The binder covers a surface of the [Ribosomal protein bS18]-alanine N-acetyltransferase from Bacillales that spans several strands and the loops and helices around them, mixing aromatic and aliphatic patches with charged side chains. All structures and binding outcomes described here are computed predictions, and none comes from an experiment.

Target sequence: MSDSLMFRRMRTEDIDQVLIVERESFTLPWSREAFYNELNTNQYAIYLVIEDEGKIVGYCGAWIVLDEAHITNIAILPEYRGQKLGEALLVKMIEVALSKQVIKMTLEVRVSNITAQSLYKKLGFQTGGTRKNYYTDNQEDAYVMWVNLS

Starting binder, a 71-residue minibinder: MESLREVARPALKKFKEMYKRGELKSPGEFVVELLRRFYEFSGEFTEEEREELRELMEELREIFKDFRTEI

Predicted structure:
Amino acid sequence: MSDSLMFRRMRTEDIDQVLIVERESFTLPWSREAFYNELNTNQYAIYLVIEDEGKIVGYCGAWIVLDEAHITNIAILPEYRGQKLGEALLVKMIEVALSKQVIKMTLEVRVSNITAQSLYKKLGFQTGGTRKNYYTDNQEDAYVMWVNLS
Amino acid sequence: MESLREVARPALKKFKEMYKRGELKSPGEFVVELLRRFYEFSGEFTEEEREELRELMEELREIFKDFRTEI
Repeated sequence: MSDSLMFRRMRTEDIDQVLIVERESFTLPWSREAFYNELNTNQYAIYLVIEDEGKIVGYCGAWIVLDEAHITNIAILPEYRGQKLGEALLVKMIEVALSKQVIKMTLEVRVSNITAQSLYKKLGFQTGGTRKNYYTDNQEDAYVMWVNLS
Repeated sequence: MESLREVARPALKKFKEMYKRGELKSPGEFVVELLRRFYEFSGEFTEEEREELRELMEELREIFKDFRTEI
């Protein structure tokens, strides 16, 4: 892994750069206020970023409810994809979840996103169900995937 | 005594309507409110209440949609 990359908790001052990642990744990006509220109002949320020499190049969020973690979103800037950074970020989130006694993690992923699904399967996630017409930009279904951490 | 789902159901319906109207600032607002109501209702969760909360989280994920991965 490059020595220039740092994994850390997202901070409020990161939000403007996180919004760049968000808009480069998703057709329906979250607002600045949504990220602000996740960091400053939602005590159940944990957000991590990958920083490359001051540049935010990816993020991952989760809600920890009871003993389960629910990934909200995970995104890597397009020019940084294919370098296992999403894997590294998710591993860091799993480490954080374990430190909080989480025993199960779950997420949604496009049925067409074979690359992400393969990564999740590599990390032990299994497909547990389908949410129909889940992605509103093209009415694509989502797989719900989950993993036991205990 | 009311079940946990009966306590949470009016809030869920209200948040679904607010989300459809674009009035909800973030999806995390529902999680915070739901758990606040859980703690007012019970203080600690029985296994039945834990399962009810997991089911409500599934409904929340279905309502908000578009939780995404791009890696």

The binder meets the target mainly through its second and third helices and an extended C-terminal tail. Each variant is made from and compared with the working design, meaning the best design so far.

What happens with D66T, in the binder loop that follows the third helix?

Result: Computed binding goes down. Binder D66 pairs its backbone with that of target Y134, rests against target T136, and hydrogen bonds to both the side chain and backbone of T136. Threonine keeps none of these bonds and only grazes target W30, N73 and Y134. Nearby, binder T69 loses its hydrogen bond to target N113, suggesting that the disturbance spreads along the tail.

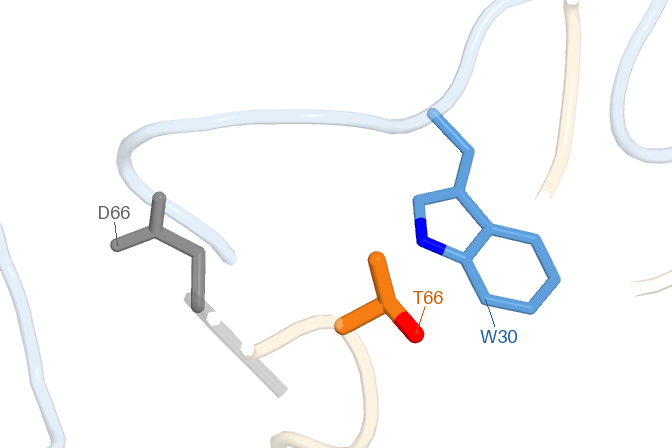
D66T near target W30, with the earlier binder laid onto the new pose, the old side chain gray, the new one orange and the target residue blue. Here and below, any dashes link polar atoms that lie close in one sampled model; some don't hold up in repeat predictions, and the text doesn't count them.

How does R61Q, in the binder's third helix, fare?

Result: The predicted loss is large. Binder R61 forms a salt bridge with target E108 and hydrogen bonds to the backbone of target I71, while its own backbone bonds to target Y134. The variant cannot be placed reliably on the target. Glutamine is shorter and uncharged, so it probably cannot stand in for arginine at E108.

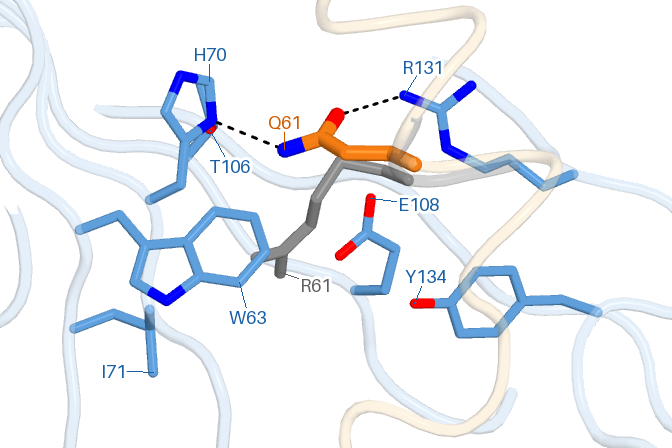
R61Q among target W63, H70, I71, T106, E108, R131 and Y134.

What does D66V do in the binder's tail loop?

Result: This variant is predicted to bind worse. Valine has no polar side chain to offer target T136, and the backbone pairing with target Y134 disappears too. Binder F67 and R68 lose contacts with target Y135, and binder T69 loses its bond to target N113. The aspartate seems to help position its neighbours.

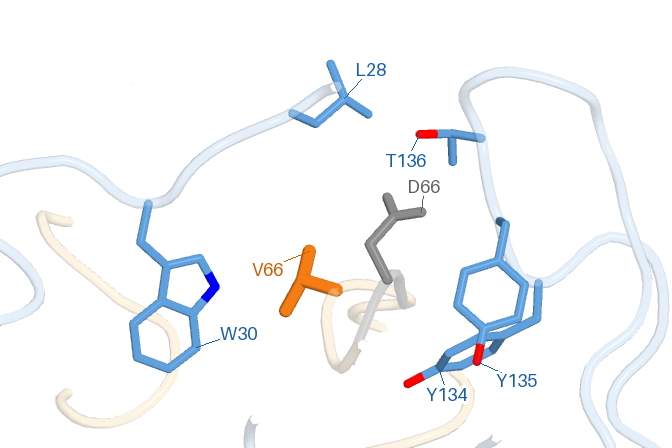
D66V with target L28, W30, Y134, Y135 and T136.

What about V31L, in the binder's second helix?

Result: Computed binding goes up, and V31L enters the working design. Valine lies against the rings of target Y44 and W63. Leucine keeps both contacts and also reaches target V65, so the longer side chain probably fills this hydrophobic patch more completely.

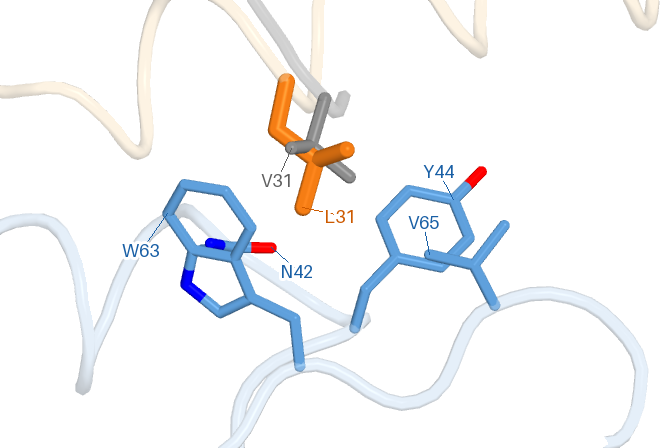
V31L with target N42, Y44, W63 and V65.

How does the binder respond to R36N, in its second helix?

Result: Computed binding is essentially unchanged, and the replacement is not kept. Binder R36 has no consistent contact with the target, and asparagine merely brushes target Q43 and Y44, so the interface appears to gain and lose little.

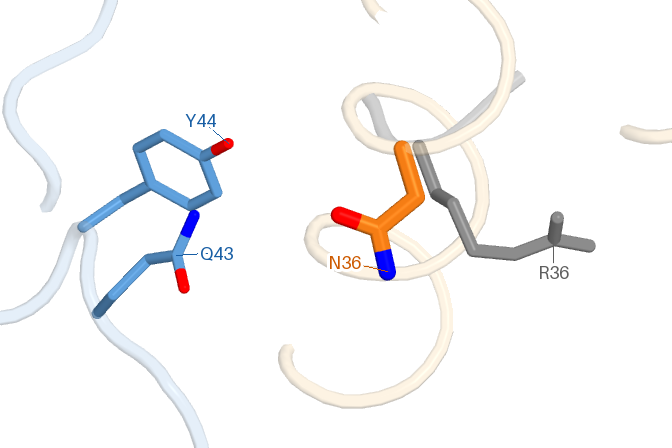
R36N beside target Q43 and Y44.

What follows from L56A, in the binder's third helix?

Result: There is a predicted gain, and L56A joins V31L in the working design. Neither leucine nor alanine here stays in contact with the target. Elsewhere, binder F67 now leans on target Y134, while binder L60 leaves target W63. The smaller side chain may let the helix settle differently, but the contacts give no clear explanation.

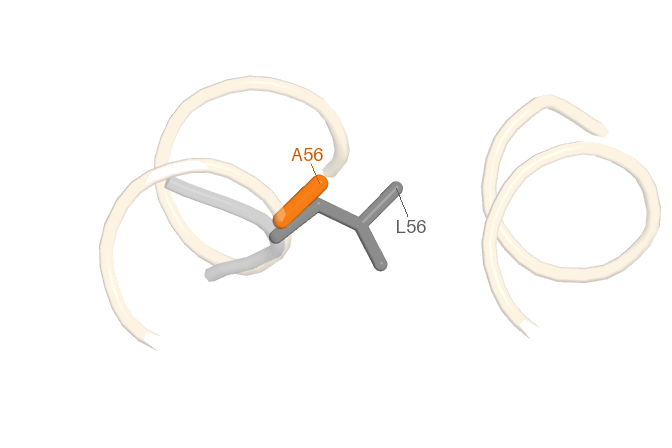
L56A, with no target residue close enough to be drawn.

What is the effect of E58P, in the same helix?

Result: Computed binding drops sharply. Binder E58 forms a salt bridge with target R131, whereas the proline variant yields no dependable model of the complex. Proline removes the charge and lacks the backbone NH that a helix needs for hydrogen bonding, so it may well distort this part of the binder.

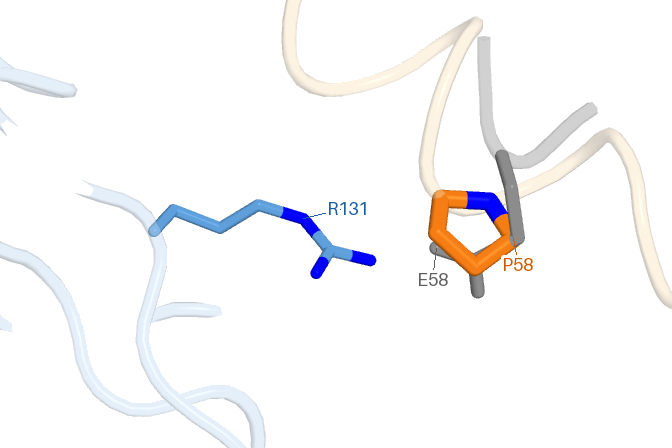
E58P beside target R131.

What does R36N do with V31L + L56A in place?

Result: Here it brings a predicted loss. Asparagine again only skims target Q43 and Y44, where arginine has no lasting contact. Binder L31 loses touch with target V65, although binder Y39 and L60 gain contacts with target Y44 and W63, respectively. These mixed shifts leave the cause uncertain.

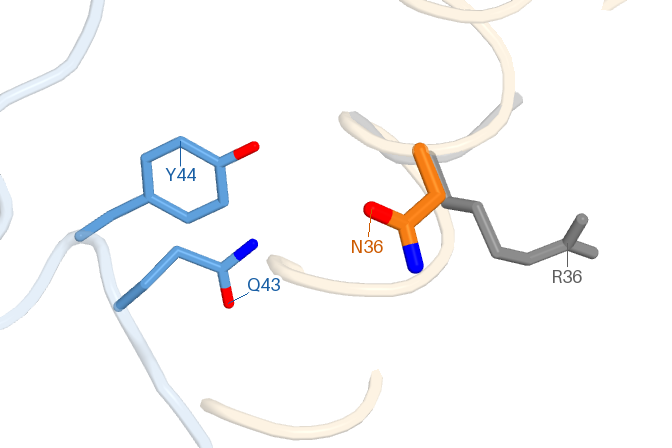
R36N with target Q43 and Y44.

How does F30M, in the binder's second helix, turn out?

Result: The variant is predicted to bind better, so the working design becomes F30M + V31L + L56A. Neither residue at binder position 30 holds a contact with the target. However, the backbone of binder G28 gains a hydrogen bond to target E38 and binder L60 returns to target W63, while binder K65 loses its bond to the backbone of target N133. The benefit is probably indirect, with flexible methionine perhaps adjusting how the helices fit together.

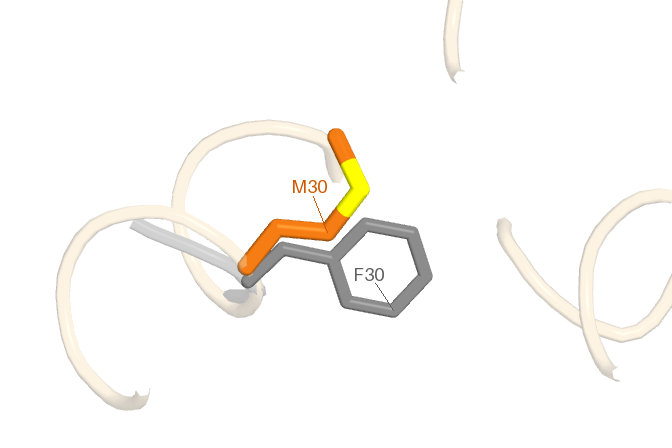
F30M, with no target residue near enough to show.

And R36N on top of F30M + V31L + L56A?

Result: Computed binding stays about level, and arginine is retained. Asparagine adds only a glancing contact with target Q43. Binder D66 gains contact with target Y135, while binder L53 slips off target V65. In none of these three backgrounds does this peripheral replacement give a predicted gain.

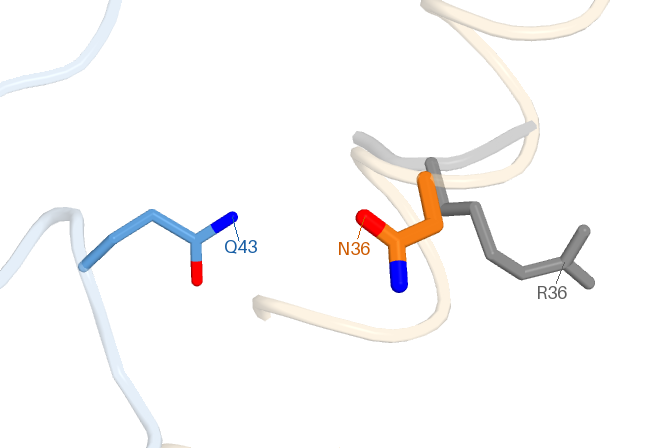
R36N next to target Q43.

What comes of E58R, which reverses a charge on the binder's third helix?

Result: There is no appreciable predicted change, and the working design keeps E58. The salt bridge to target R131 gives way to a hydrogen bond from the binder's backbone. Binder R54 gains a salt bridge with target D67, while binder G28 and L53 lose contacts with target E38 and V65, respectively. The negative charge thus seems dispensable, which points to backbone distortion as the trouble with proline.

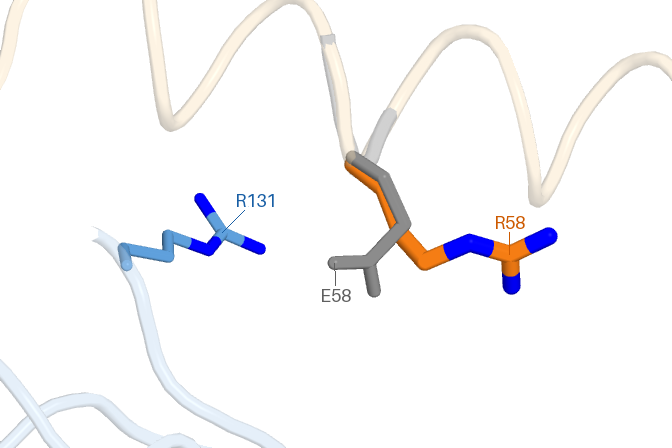
E58R beside target R131.

Where does D66K, a charge reversal in the binder's tail loop, lead?

Result: Computed binding goes down steeply, and no reliable arrangement of the complex emerges. The short aspartate can accept hydrogen bonds from target T136, whereas the long, positive side chain of lysine can only donate them. It is probably a poor match for this target loop in both shape and chemistry.

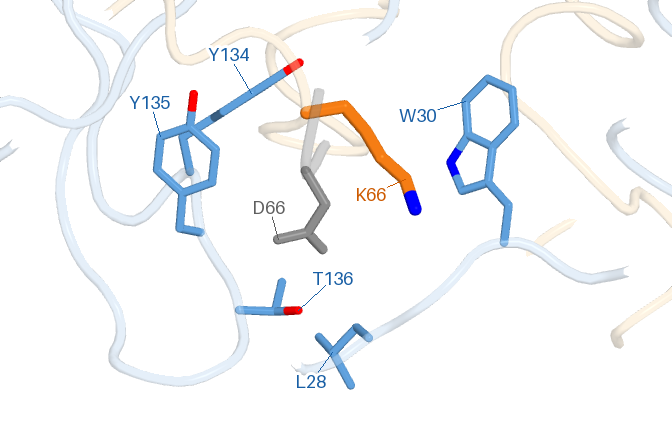
D66K with target L28, W30, Y134, Y135 and T136, the variant laid onto the earlier design's pose.

How does E58P fare now that the binder carries F30M?

Result: It again causes a large predicted loss. The working design bridges E58 to target R131, but no trustworthy placement emerges for the variant. Since even arginine is tolerated here, a disrupted helix remains the likelier cause.

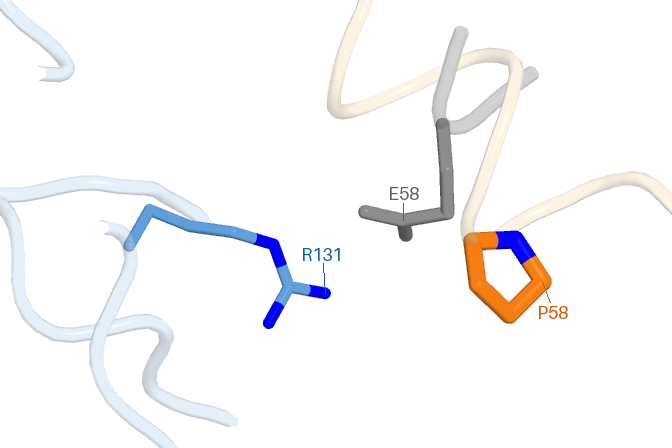
E58P next to target R131.

What happens with P10A, in the binder's first helix?

Result: The variant is predicted to bind worse. Neither proline nor alanine keeps a contact with the target, and the only change at the interface is a new salt bridge from binder R54 to target D67. The contacts do not explain the loss, which may arise within the binder's own fold.

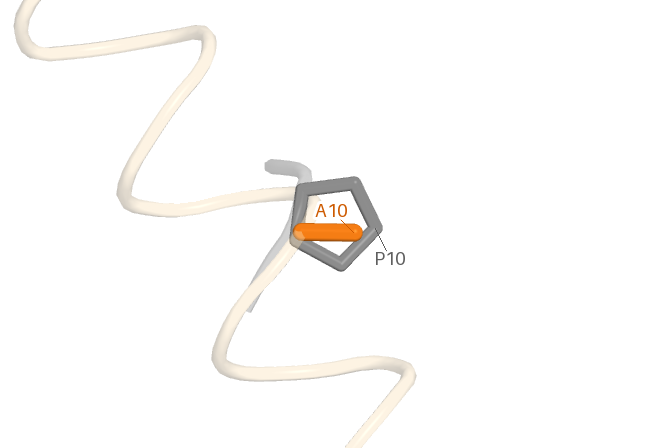
P10A, with no target residue close enough to appear.

How does L35V, in the binder's second helix, compare?

Result: A large predicted loss follows. Valine still lies against target Y44 and V65, as leucine does, but binder L53 parts from target V65, while binder D66 gains contact with target Y135. Being shorter and less suited to a helix, valine may support this hydrophobic cluster less well, though the contacts alone do not account for so large a drop.

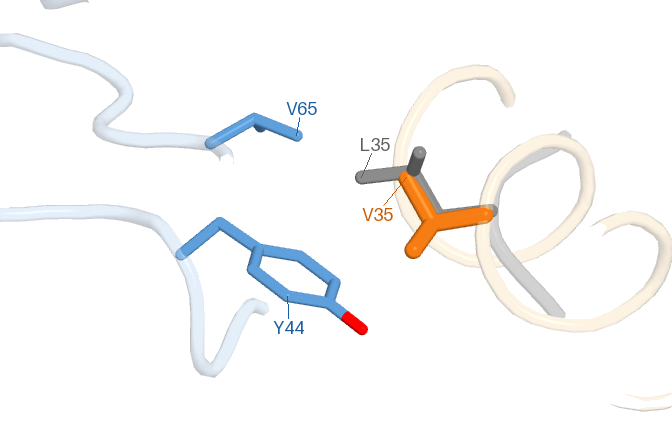
L35V with target Y44 and V65.

What does D66H do in the binder's tail loop?

Result: This variant is predicted to bind much worse. Histidine gives up the bonds to target Y134 and T136 and settles against target W30 and W63 instead. Binder G28, F67 and T69 lose their backbone hydrogen bonds to target E38, Y135 and N113, respectively. The new aromatic contacts apparently cannot make up for the lost polar ones.

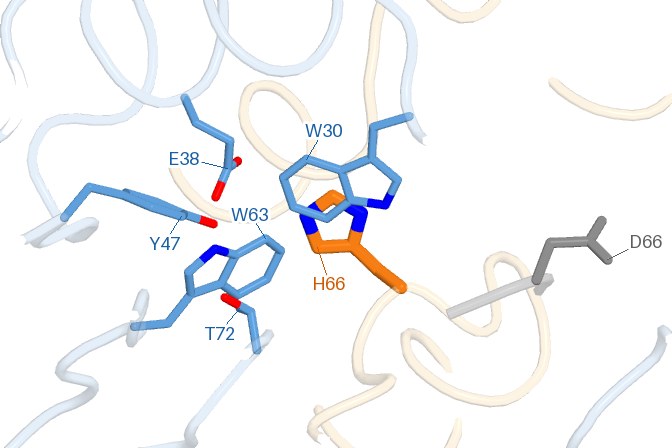
D66H with target W30, E38, Y47, W63 and T72, the earlier binder laid onto the new pose.

And D66N, at the same binder position?

Result: Computed binding falls a long way. Asparagine is nearly the same size as aspartate, yet it loses the bonds to target Y134 and T136 and only brushes target W30 and N73. As with threonine, valine and histidine, binder R61 ends up near the like charge of target R131. Shape alone thus seems insufficient, and the negatively charged carboxylate probably matters.

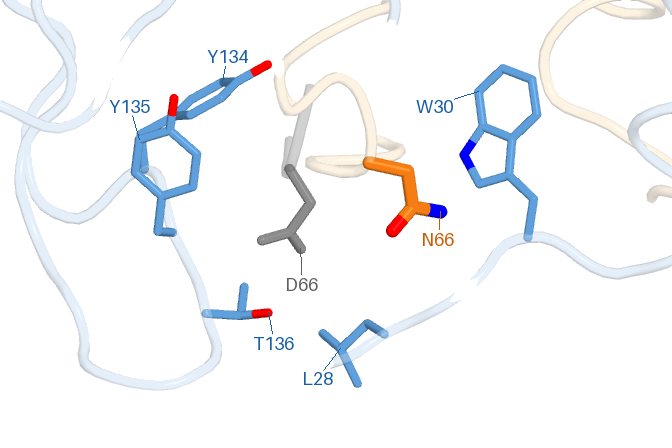
D66N with target L28, W30, Y134, Y135 and T136.

What is the effect of R50P, in the binder's third helix?

Result: The predicted loss is severe. In the working design, R50 rests on target L66 and forms a salt bridge with target D67. Proline scarcely reaches L66 and cannot form the bridge, and it may also strain the helix. Binder K65 regains its bond to the backbone of target N133, which appears too little to compensate.

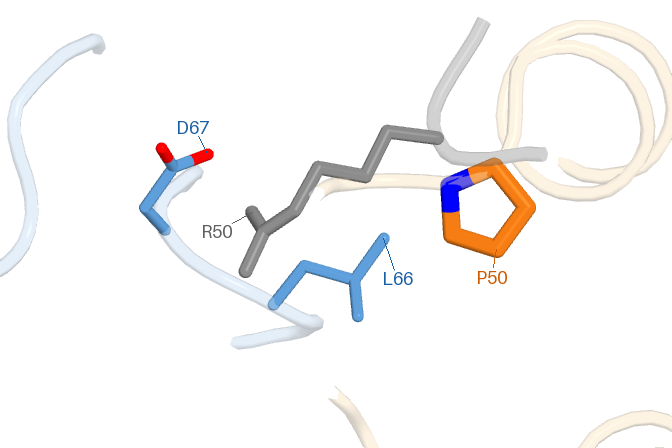
R50P beside target L66 and D67.

The best design overall carries F30M + V31L + L56A. It is predicted to bind far better than the starting binder, and its interface is modelled with confidence.

Final binder: MESLREVARPALKKFKEMYKRGELKSPGEMLVELLRRFYEFSGEFTEEEREELREAMEELREIFKDFRTEI

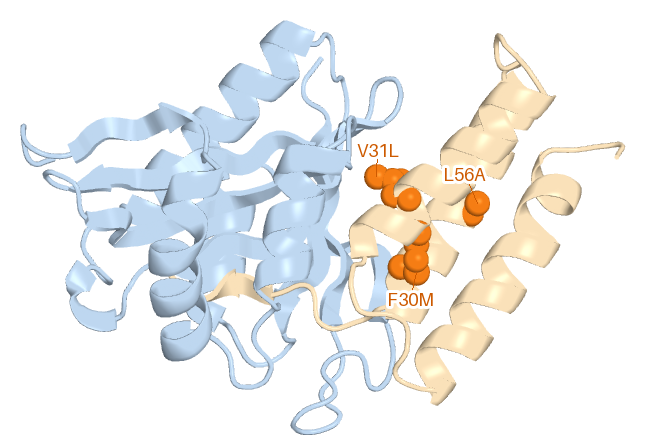
The whole final complex, with the target pale blue, the binder pale orange and the side chains of F30M + V31L + L56A as orange spheres.

What does this target want from a binder?

The predictions favor hydrophobic side chains with enough reach to cover target Y44, W63 and V65. Leucine is preferred to valine at both binder positions 31 and 35, and binder L53, M57 and L60 share this patch. Away from direct contact, methionine at binder position 30 and alanine at 56 each bring a predicted gain, probably by indirect routes.

They also favor two polar anchors: arginine at binder position 61, facing target E108, and aspartate at 66, against the target loop from Y134 to T136. Every alternative tried at these positions lowers computed binding. Beyond them, the binder's tail sets F67 against target W30 and W63, bridges R68 and E70 to target E22 and R81, and pairs its backbone with target I74 and I76, although no variant tests those tail residues directly.

The predictions argue against proline at binder positions 50 and 58 in the third helix, against exchanging the existing P10 for alanine, and against giving up the charge at 61 or 66. Position 58 accepts either glutamate or arginine, and asparagine at 36 offers no predicted advantage.